Mutations in a minibinder against a Maribacter lipocalin-like domain-containing protein

The binder covered a patch of beta strands, neighboring loops and a short helix on a lipocalin-like domain-containing protein from Maribacter. Aliphatic, aromatic and sulfur-containing side chains lay there among charged ones, most of them acidic.

Target sequence: MRTYAVLLLFIFFASSCANDDDFGLESTQFEFSEQKWVLTKISSSWTNYEATDADMEWQEYYIFTPDGTFLKSRTIEDSVTEATGTFEVIEFDNDTEHYLELTYTTNNSIAGSCTGDNKELLMYRSSKMLSSMWMACDGPGLDYELVKN

Starting binder sequence: SLEDMSFEELMEYMREKAKDSEEAKEQAEKVIEAFDELLEEDGEYVDPELVKFGKKYLRMALRSDNEREVIDYLTIGTYLLLKLEKKVRKNQ

Predicted complex (target, then binder):
């Protein structure tokens, strides 16, 4: 009885902090299940170059876990590099896109970071599309798709 | 000129010169306005997705309590604005 009352109080308090529909649904997506996002397109910010799937120079994915952690893996030919850290979903009121802020804790050698520190920003465009913001400082365009299941 | 600096050069310059994160936030608001003007005046030559990226970094600067982060995000937005303005001039 006490445990359920405390749980209901926290749920009510959390609900009163949430805005309407979109914020809650997207936070729930990352809160409920492990998500694998696979790199499907590499492009240049300033040319017409783009490569998809088998034409890409490397393979890459993220795994986001409900406990607020991520794993990133990049494979170039036979070499695999992994990194891990934490992430946070960020929303702005008048913005239709949401953002993930990643903080790398093991290493940042594969981070798509403009700041050269352990931070990376990703734009969450839809349940099917996540994009790197590294293009802002002449990094490549990187687009990821969610793997169902 | 600032528009001819590499990103790394501009980042180093801004980290050395910018000391006040509140002034940096005021500048970030001005850079957001400049992105809006760029879209209004030269929108047909500008990729709106890059404008969106630039403005987002500036909005992240405005909400940050980390002095270094404010300067770095301002720098990213400024670099991108200058680069877009340069590209617009080349394509006119």
């Amino acid at each position: 009885m006490r445990t359920y009352a405390v749980l209901l109080l926290f749920i009510f308090f959390a609900s009163s902090c949430a805005n309407d529909d979109d914020f809650g649904l997207e936070s729930t997506q990352f809160e409920f299940s492990e998500q694998k996002w696979v790199l499907t397109k590499i492009s240049s910010s300033w040319t017409n170059y783009e490569a998809t799937d088998a034409d890409m120079e490397w393979q890459e994915y993220y795994i986001f876990t409900p406990d607020g952690t991520f794993l990133k893996s990049r494979t170039i030919e036979d070499s695999v590099t992994e990194a891990t850290g934490t992430f946070e979903v960020i929303e702005f009121d008048n913005d239709t896109e949401h953002y993930l802020e990643l903080t790398y804790t093991t290493n940042n050698s594969i981070a798509g970071s403009c700041t050269g520190d352990n931070k990376e920003l990703l734009m969450y465009r839809s349940s099917k599309m996540l994009s790197s913001m590294w293009m802002a400082c002449d990094g490549p365009g990187l687009d990821y798709e969610l793997v169902k299941n | 000129s600032l528009e001819d600096m590499s990103f790394e050069e501009l980042m180093e310059y801004m980290r050395e010169k910018a000391k006040d994160s509140e002034e940096a936030k005021e500048q970030a608001e001005k850079v957001i306005e400049a992105f809006d003007e760029l879209l209004e005046e030269d929108g047909e030559y500008v990729d709106p997705e890059l404008v969106k990226f630039g403005k987002k970094y500036l909005r992240m600067a405005l909400r940050s309590d980390n002095e270094r982060e404010v300067i770095d995000y301002l720098t990213i937005g400024t670099y991108l604005l200058l680069k877009l303005e340069k590209k617009v001039r080349k394509n006119q």

The 92-residue binder met this surface with helices 1, 3 and 4. Each new design was made from, and compared with, the best one so far, called the working design. All structures and binding outcomes described here were predicted, and none was measured.

The first design changed methionine 11 to glutamine in helix 1 and methionine 60 to leucine in helix 3, and predicted affinity held steady. Gln11 replaced a glancing contact with a hydrogen bond to the backbone of target Cys114. Leu60, hydrophobic like methionine, still lay against target Ile90, Phe92 and Leu121. Neither mutation was kept.

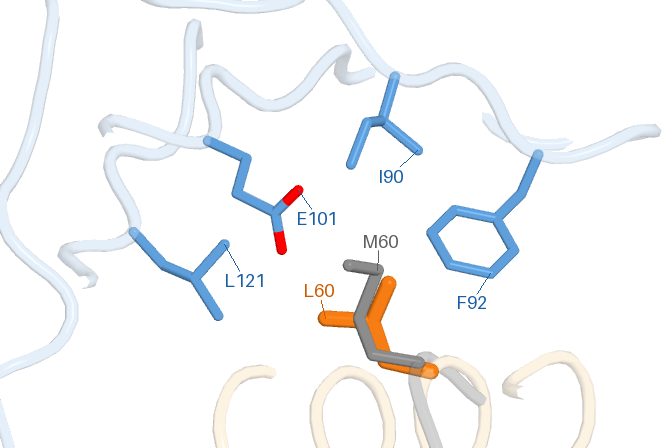
Methionine 60 to leucine near target Ile90, Phe92 and Leu121, with the old side chain gray, the new one orange and target residues blue. Here and below, any dashes link polar atoms that lie close in one sampled model; a bond that most other predictions lack is treated as absent in the text.

On its own, methionine 11 to glutamine was predicted to be harmless, but was not adopted. This time glutamine only grazed target Cys114 and Thr115, as methionine had, suggesting that its earlier hydrogen bond was not dependable.

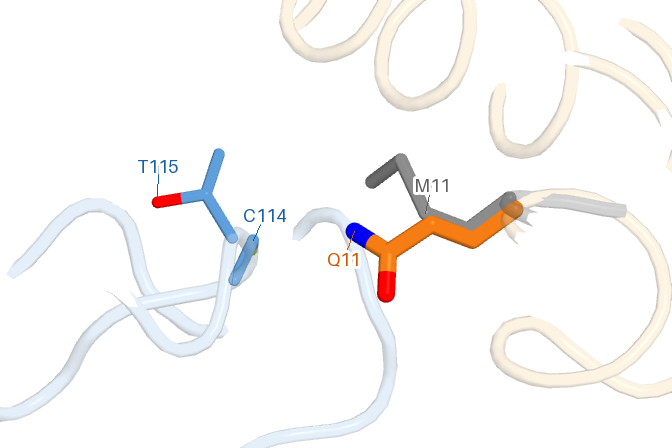
Methionine 11 to glutamine beside target Cys114 and Thr115.

Mutating glutamate 49 to glutamine and phenylalanine 53 to histidine, both in helix 3, left predicted affinity about the same. Neutral Gln49 gave up a salt bridge to target Arg125, while the more polar ring of His53 took over phenylalanine's contacts with target Met123 and Met133. The bridge appeared dispensable in this pairing, and the working design stayed as it was.

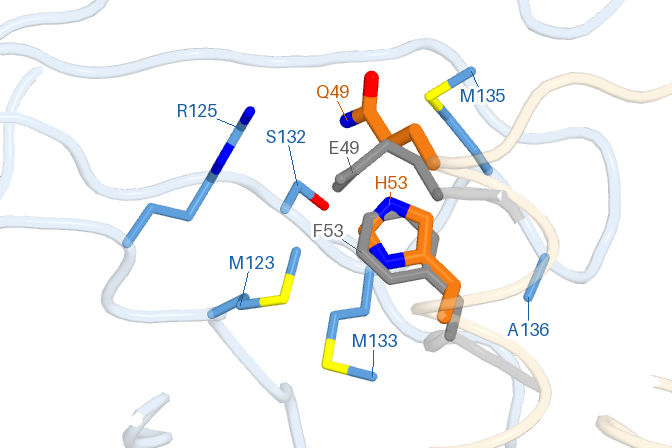
Phenylalanine 53 to histidine and glutamate 49 to glutamine, with target Met123, Arg125 and Met133.

With phenylalanine 7 to tyrosine in helix 1 and tyrosine 57 to serine in helix 3, predicted affinity fell sharply. Tyr7 stayed against target Cys114 and Cys137 and added a hydrogen bond to the Cys114 backbone. Tyr57 had rested on target Leu121, Met133 and Ala136 and hydrogen-bonded to the Met133 backbone, whereas little Ser57 scarcely reached Met133. Losing that ring was the likelier cause, though it was not tested alone. Both mutations were discarded.

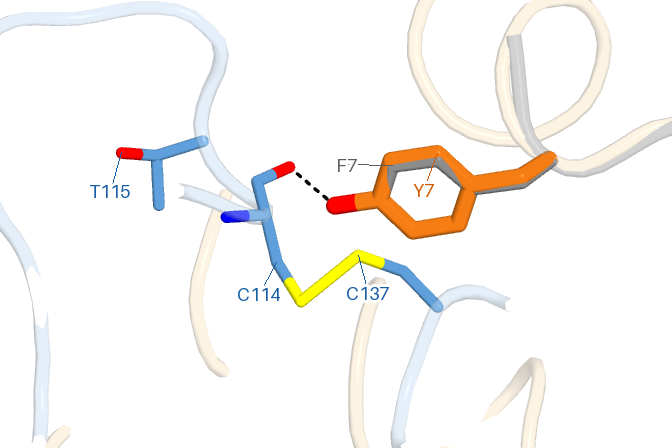
Phenylalanine 7 to tyrosine among target Cys114, Thr115 and Cys137.

Phenylalanine 7 to tryptophan, combined with leucine 80 to isoleucine in helix 4, decreased predicted affinity. Trp7 preserved the cysteine contacts and hydrogen-bonded to the backbone of target Cys114. Ile80, branched nearer its backbone than leucine, retained target Ala136 but lost Trp46. Binder Tyr73 also parted from target Thr115, and binder Lys83 lost its salt bridge to target Asp138. Either mutation could have been responsible, and neither was kept.

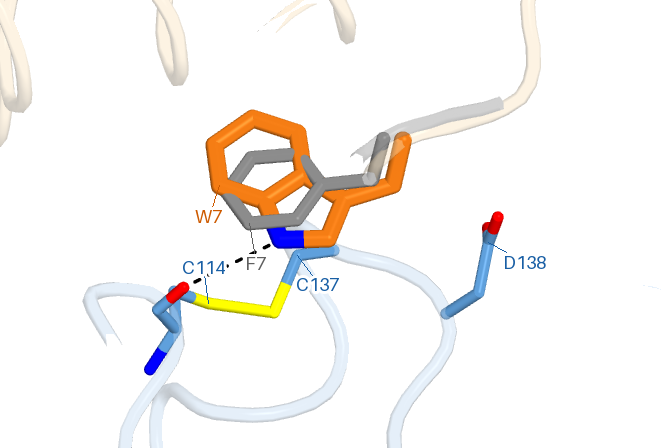
Phenylalanine 7 to tryptophan near target Cys114, Cys137 and Asp138.

Changing lysine 83 to leucine in helix 4 was predicted to be harmful, and the mutation was dropped. Leucine still touched target Trp46 but had no charge to pair with Asp138. The binder also shifted, taking its Leu50, Leu80 and Leu84 off Trp46, so the salt bridge may have helped hold it in position.

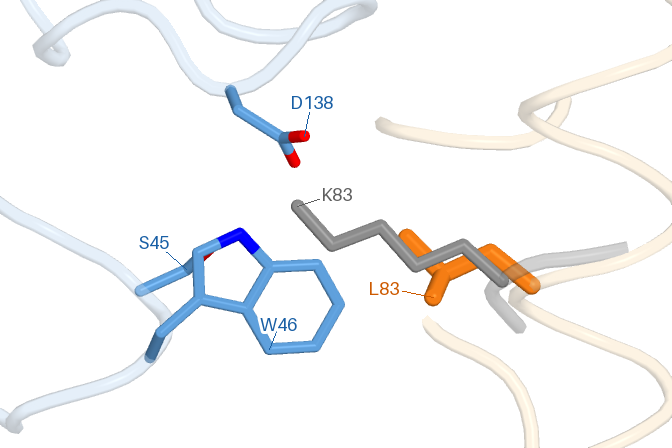
Lysine 83 to leucine with target Ser45, Trp46 and Asp138.

Tyrosine 79 to phenylalanine, one helical turn away, lowered predicted affinity and was not retained. The ring remained against target Cys137 and Asp138, but without a hydroxyl it made no hydrogen bond to Asp138. That bond probably accounted for the difference.

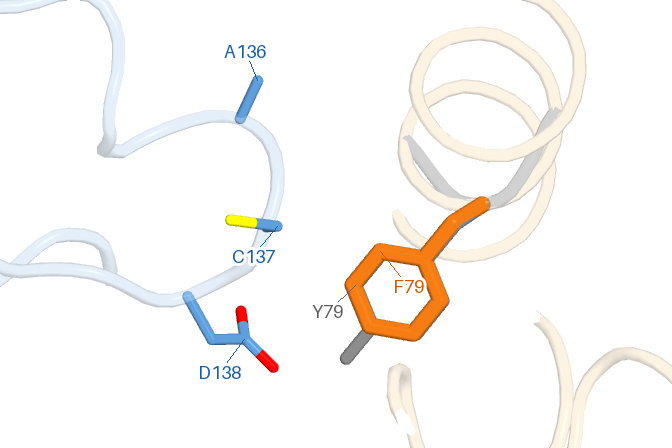
Tyrosine 79 to phenylalanine near target Cys137 and Asp138, with the old binder overlaid on the new pose.

The next design changed isoleucine 76 to valine in helix 4, and predicted affinity rose. Valine, one carbon smaller, contacted target Cys114 just as isoleucine had. Elsewhere, binder Met60 gained contact with target Glu101, and binder Arg59 lost its salt bridge to target Asp95. These contacts did not clearly explain the gain. This became the working design.

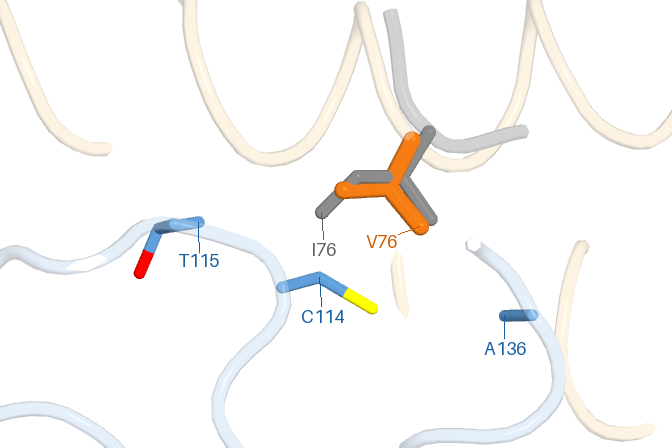
Isoleucine 76 to valine beside target Cys114, Thr115 and Ala136.

When valine 76 to lysine was paired with leucine 80 to phenylalanine, predicted affinity decreased greatly. Locally both looked favorable: Lys76 added a salt bridge to target Asp117, and Phe80 reached beyond target Ala136 to Trp46 and Met135. However, binder Arg15 lost its hydrogen bond to the backbone of target Thr115, and binder Leu50 and Lys52 came away from target Met135 and Met123, respectively. The larger side chains may have disturbed the wider fit, and the pair was rejected.

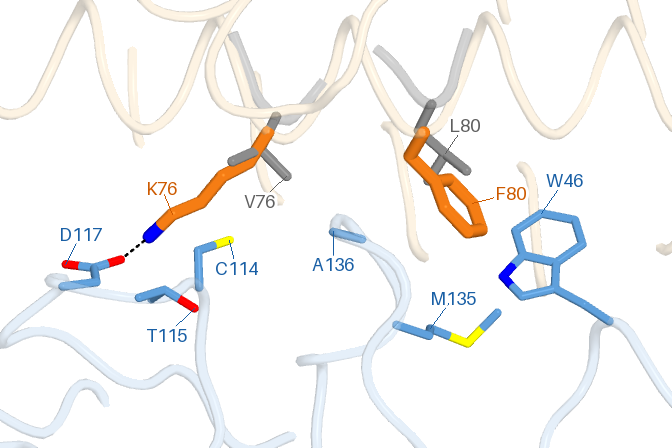
Valine 76 to lysine and leucine 80 to phenylalanine, with target Trp46, Cys114, Asp117 and Met135.

Phenylalanine 7 to histidine, together with lysine 56 to glycine in helix 3, increased predicted affinity. His7 stayed on target Cys137 and exchanged packing against Cys114 for a hydrogen bond to its backbone. Lys56 had lain against target Phe92 and Tyr99, whereas glycine hardly met the target. Binder Tyr57 gained contact with Cys114, and binder Arg59 recovered its bridge to target Asp95, although binder Lys52 left target Met123. Helix 3 may have settled more favorably, but neither mutation could be credited alone. Both joined Val76 in the working design.

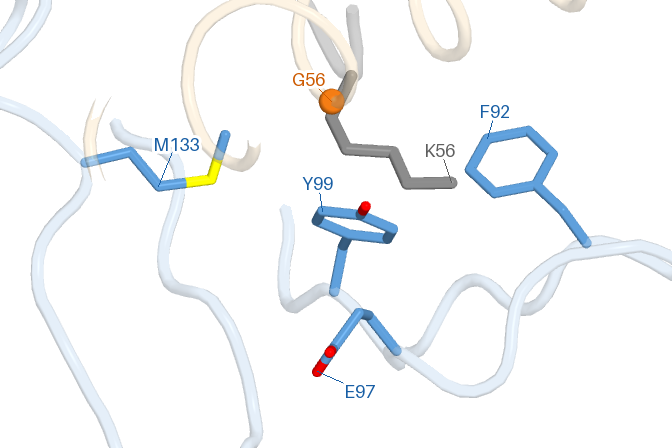
Lysine 56 to glycine near target Phe92, Tyr99 and Met133.

After mutation of tyrosine 57 to aspartate and methionine 60 to phenylalanine, predicted affinity was essentially unchanged. Short, charged Asp57 surrendered tyrosine's hydrogen bond and most of its packing. Phe60 added target Tyr99 to methionine's contacts, and binder Leu80 and Leu84 regained target Trp46. These gains may have offset the loss, so Tyr57 was not indispensable in every setting. The pair was not carried forward.

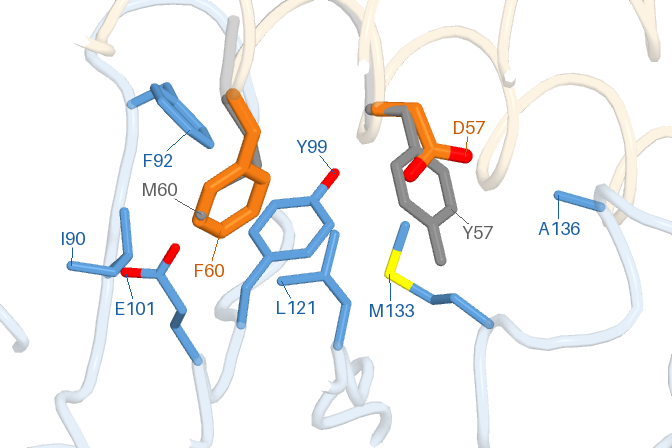
Methionine 60 to phenylalanine and tyrosine 57 to aspartate, with target Phe92, Tyr99, Leu121 and Met133.

Glycine 56 to glutamine was predicted to be neutral and was left out. The longer side chain reached target Phe92, Tyr99 and Met133, and binder Arg59 hydrogen-bonded to Tyr99, while binder Tyr73 lost target Leu121. Refilling this space brought no evident net benefit.

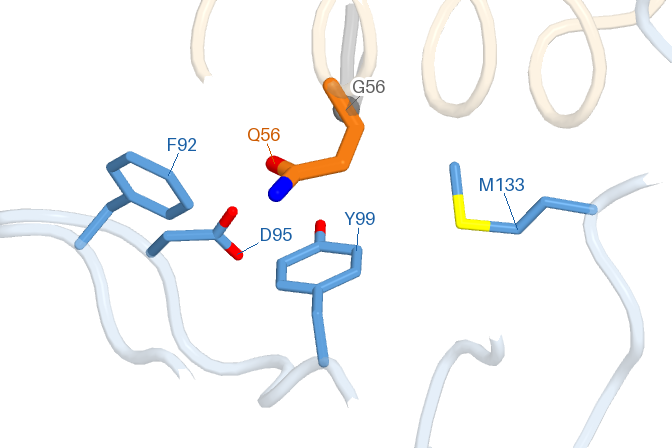
Glycine 56 to glutamine among target Phe92, Tyr99 and Met133.

Mutating lysine 52 to isoleucine in helix 3 made little difference to predicted affinity. A salt bridge to target Glu97 gave way to packing against Glu97 and Met123, apparently an even trade. The working design kept lysine.

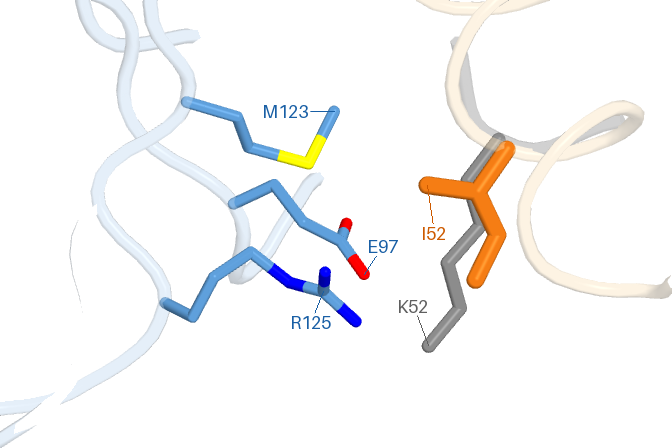
Lysine 52 to isoleucine beside target Glu97 and Met123.

Glutamate 49 to lysine and glycine 56 to serine were together predicted to be harmless. The charge reversal removed the salt bridge to target Arg125, while the serine hydroxyl offered a hydrogen-bonding partner to target Tyr99. The binder shifted, and among other exchanges its Lys52 gained a bridge to target Asp95, perhaps compensating. Neither mutation was adopted.

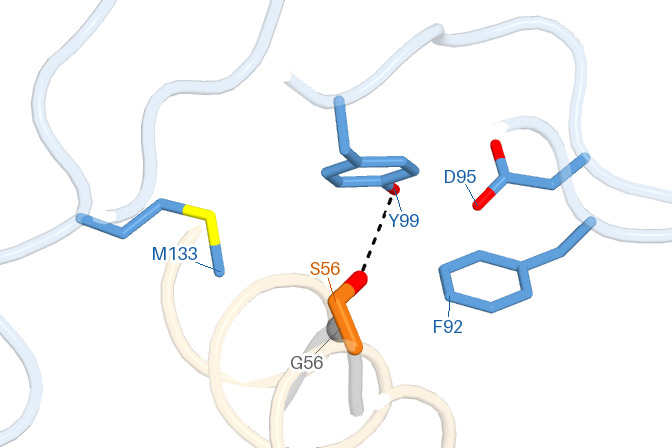
Glycine 56 to serine near target Phe92, Asp95 and Tyr99.

With histidine 7 to methionine, predicted affinity stayed level. Methionine maintained contact with target Cys137 but lacked the hydrogen bond to the Cys114 backbone, suggesting that this bond was not essential. Histidine was retained.

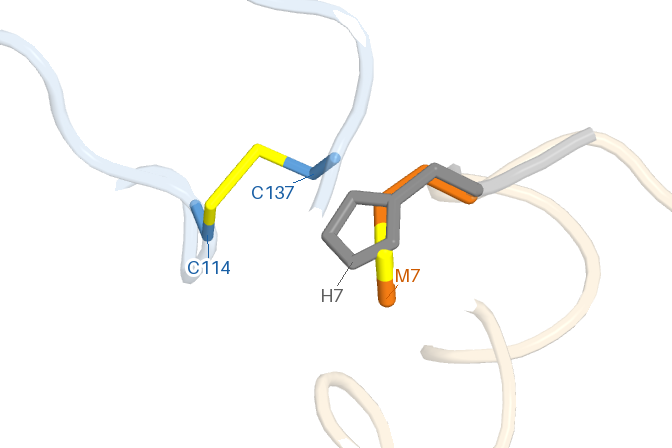
Histidine 7 to methionine near target Cys114 and Cys137, with the old binder overlaid on the new pose.

The best design overall carried isoleucine 76 to valine, phenylalanine 7 to histidine and lysine 56 to glycine. Its predicted affinity was far higher than at the start, and its interface was modelled with confidence.

Final binder sequence: SLEDMSHEELMEYMREKAKDSEEAKEQAEKVIEAFDELLEEDGEYVDPELVKFGKGYLRMALRSDNEREVIDYLTVGTYLLLKLEKKVRKNQ

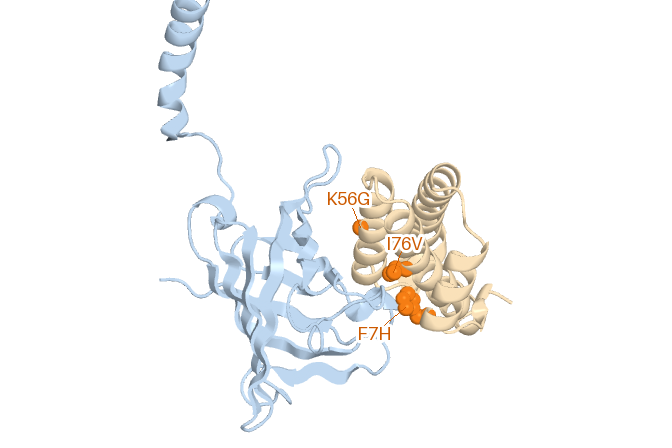
The final complex, with the target pale blue, the binder pale orange and side chains that differ from the start as orange spheres.

Taken together, the predictions favored polar partners for target Asp138, namely a hydroxyl-bearing ring at binder position 79 and a positive charge at 83, each supported by a single mutation. They also favored a small hydrophobic residue at 76, against target Cys114. On helix 3, bulky side chains at 53, 57 and 60 covered the target's hydrophobic patch of Ile90, Phe92, Leu121, Met123 and Met133. Binder position 7 accepted histidine or methionine, 56 needed no side chain, and 11, 49 and 52 tolerated the replacements tried. The predictions argued against removing either partner of Asp138 and, less certainly because these mutations came in pairs, against shrinking 57 without added packing elsewhere, placing lysine at 76 or replacing leucine at 80.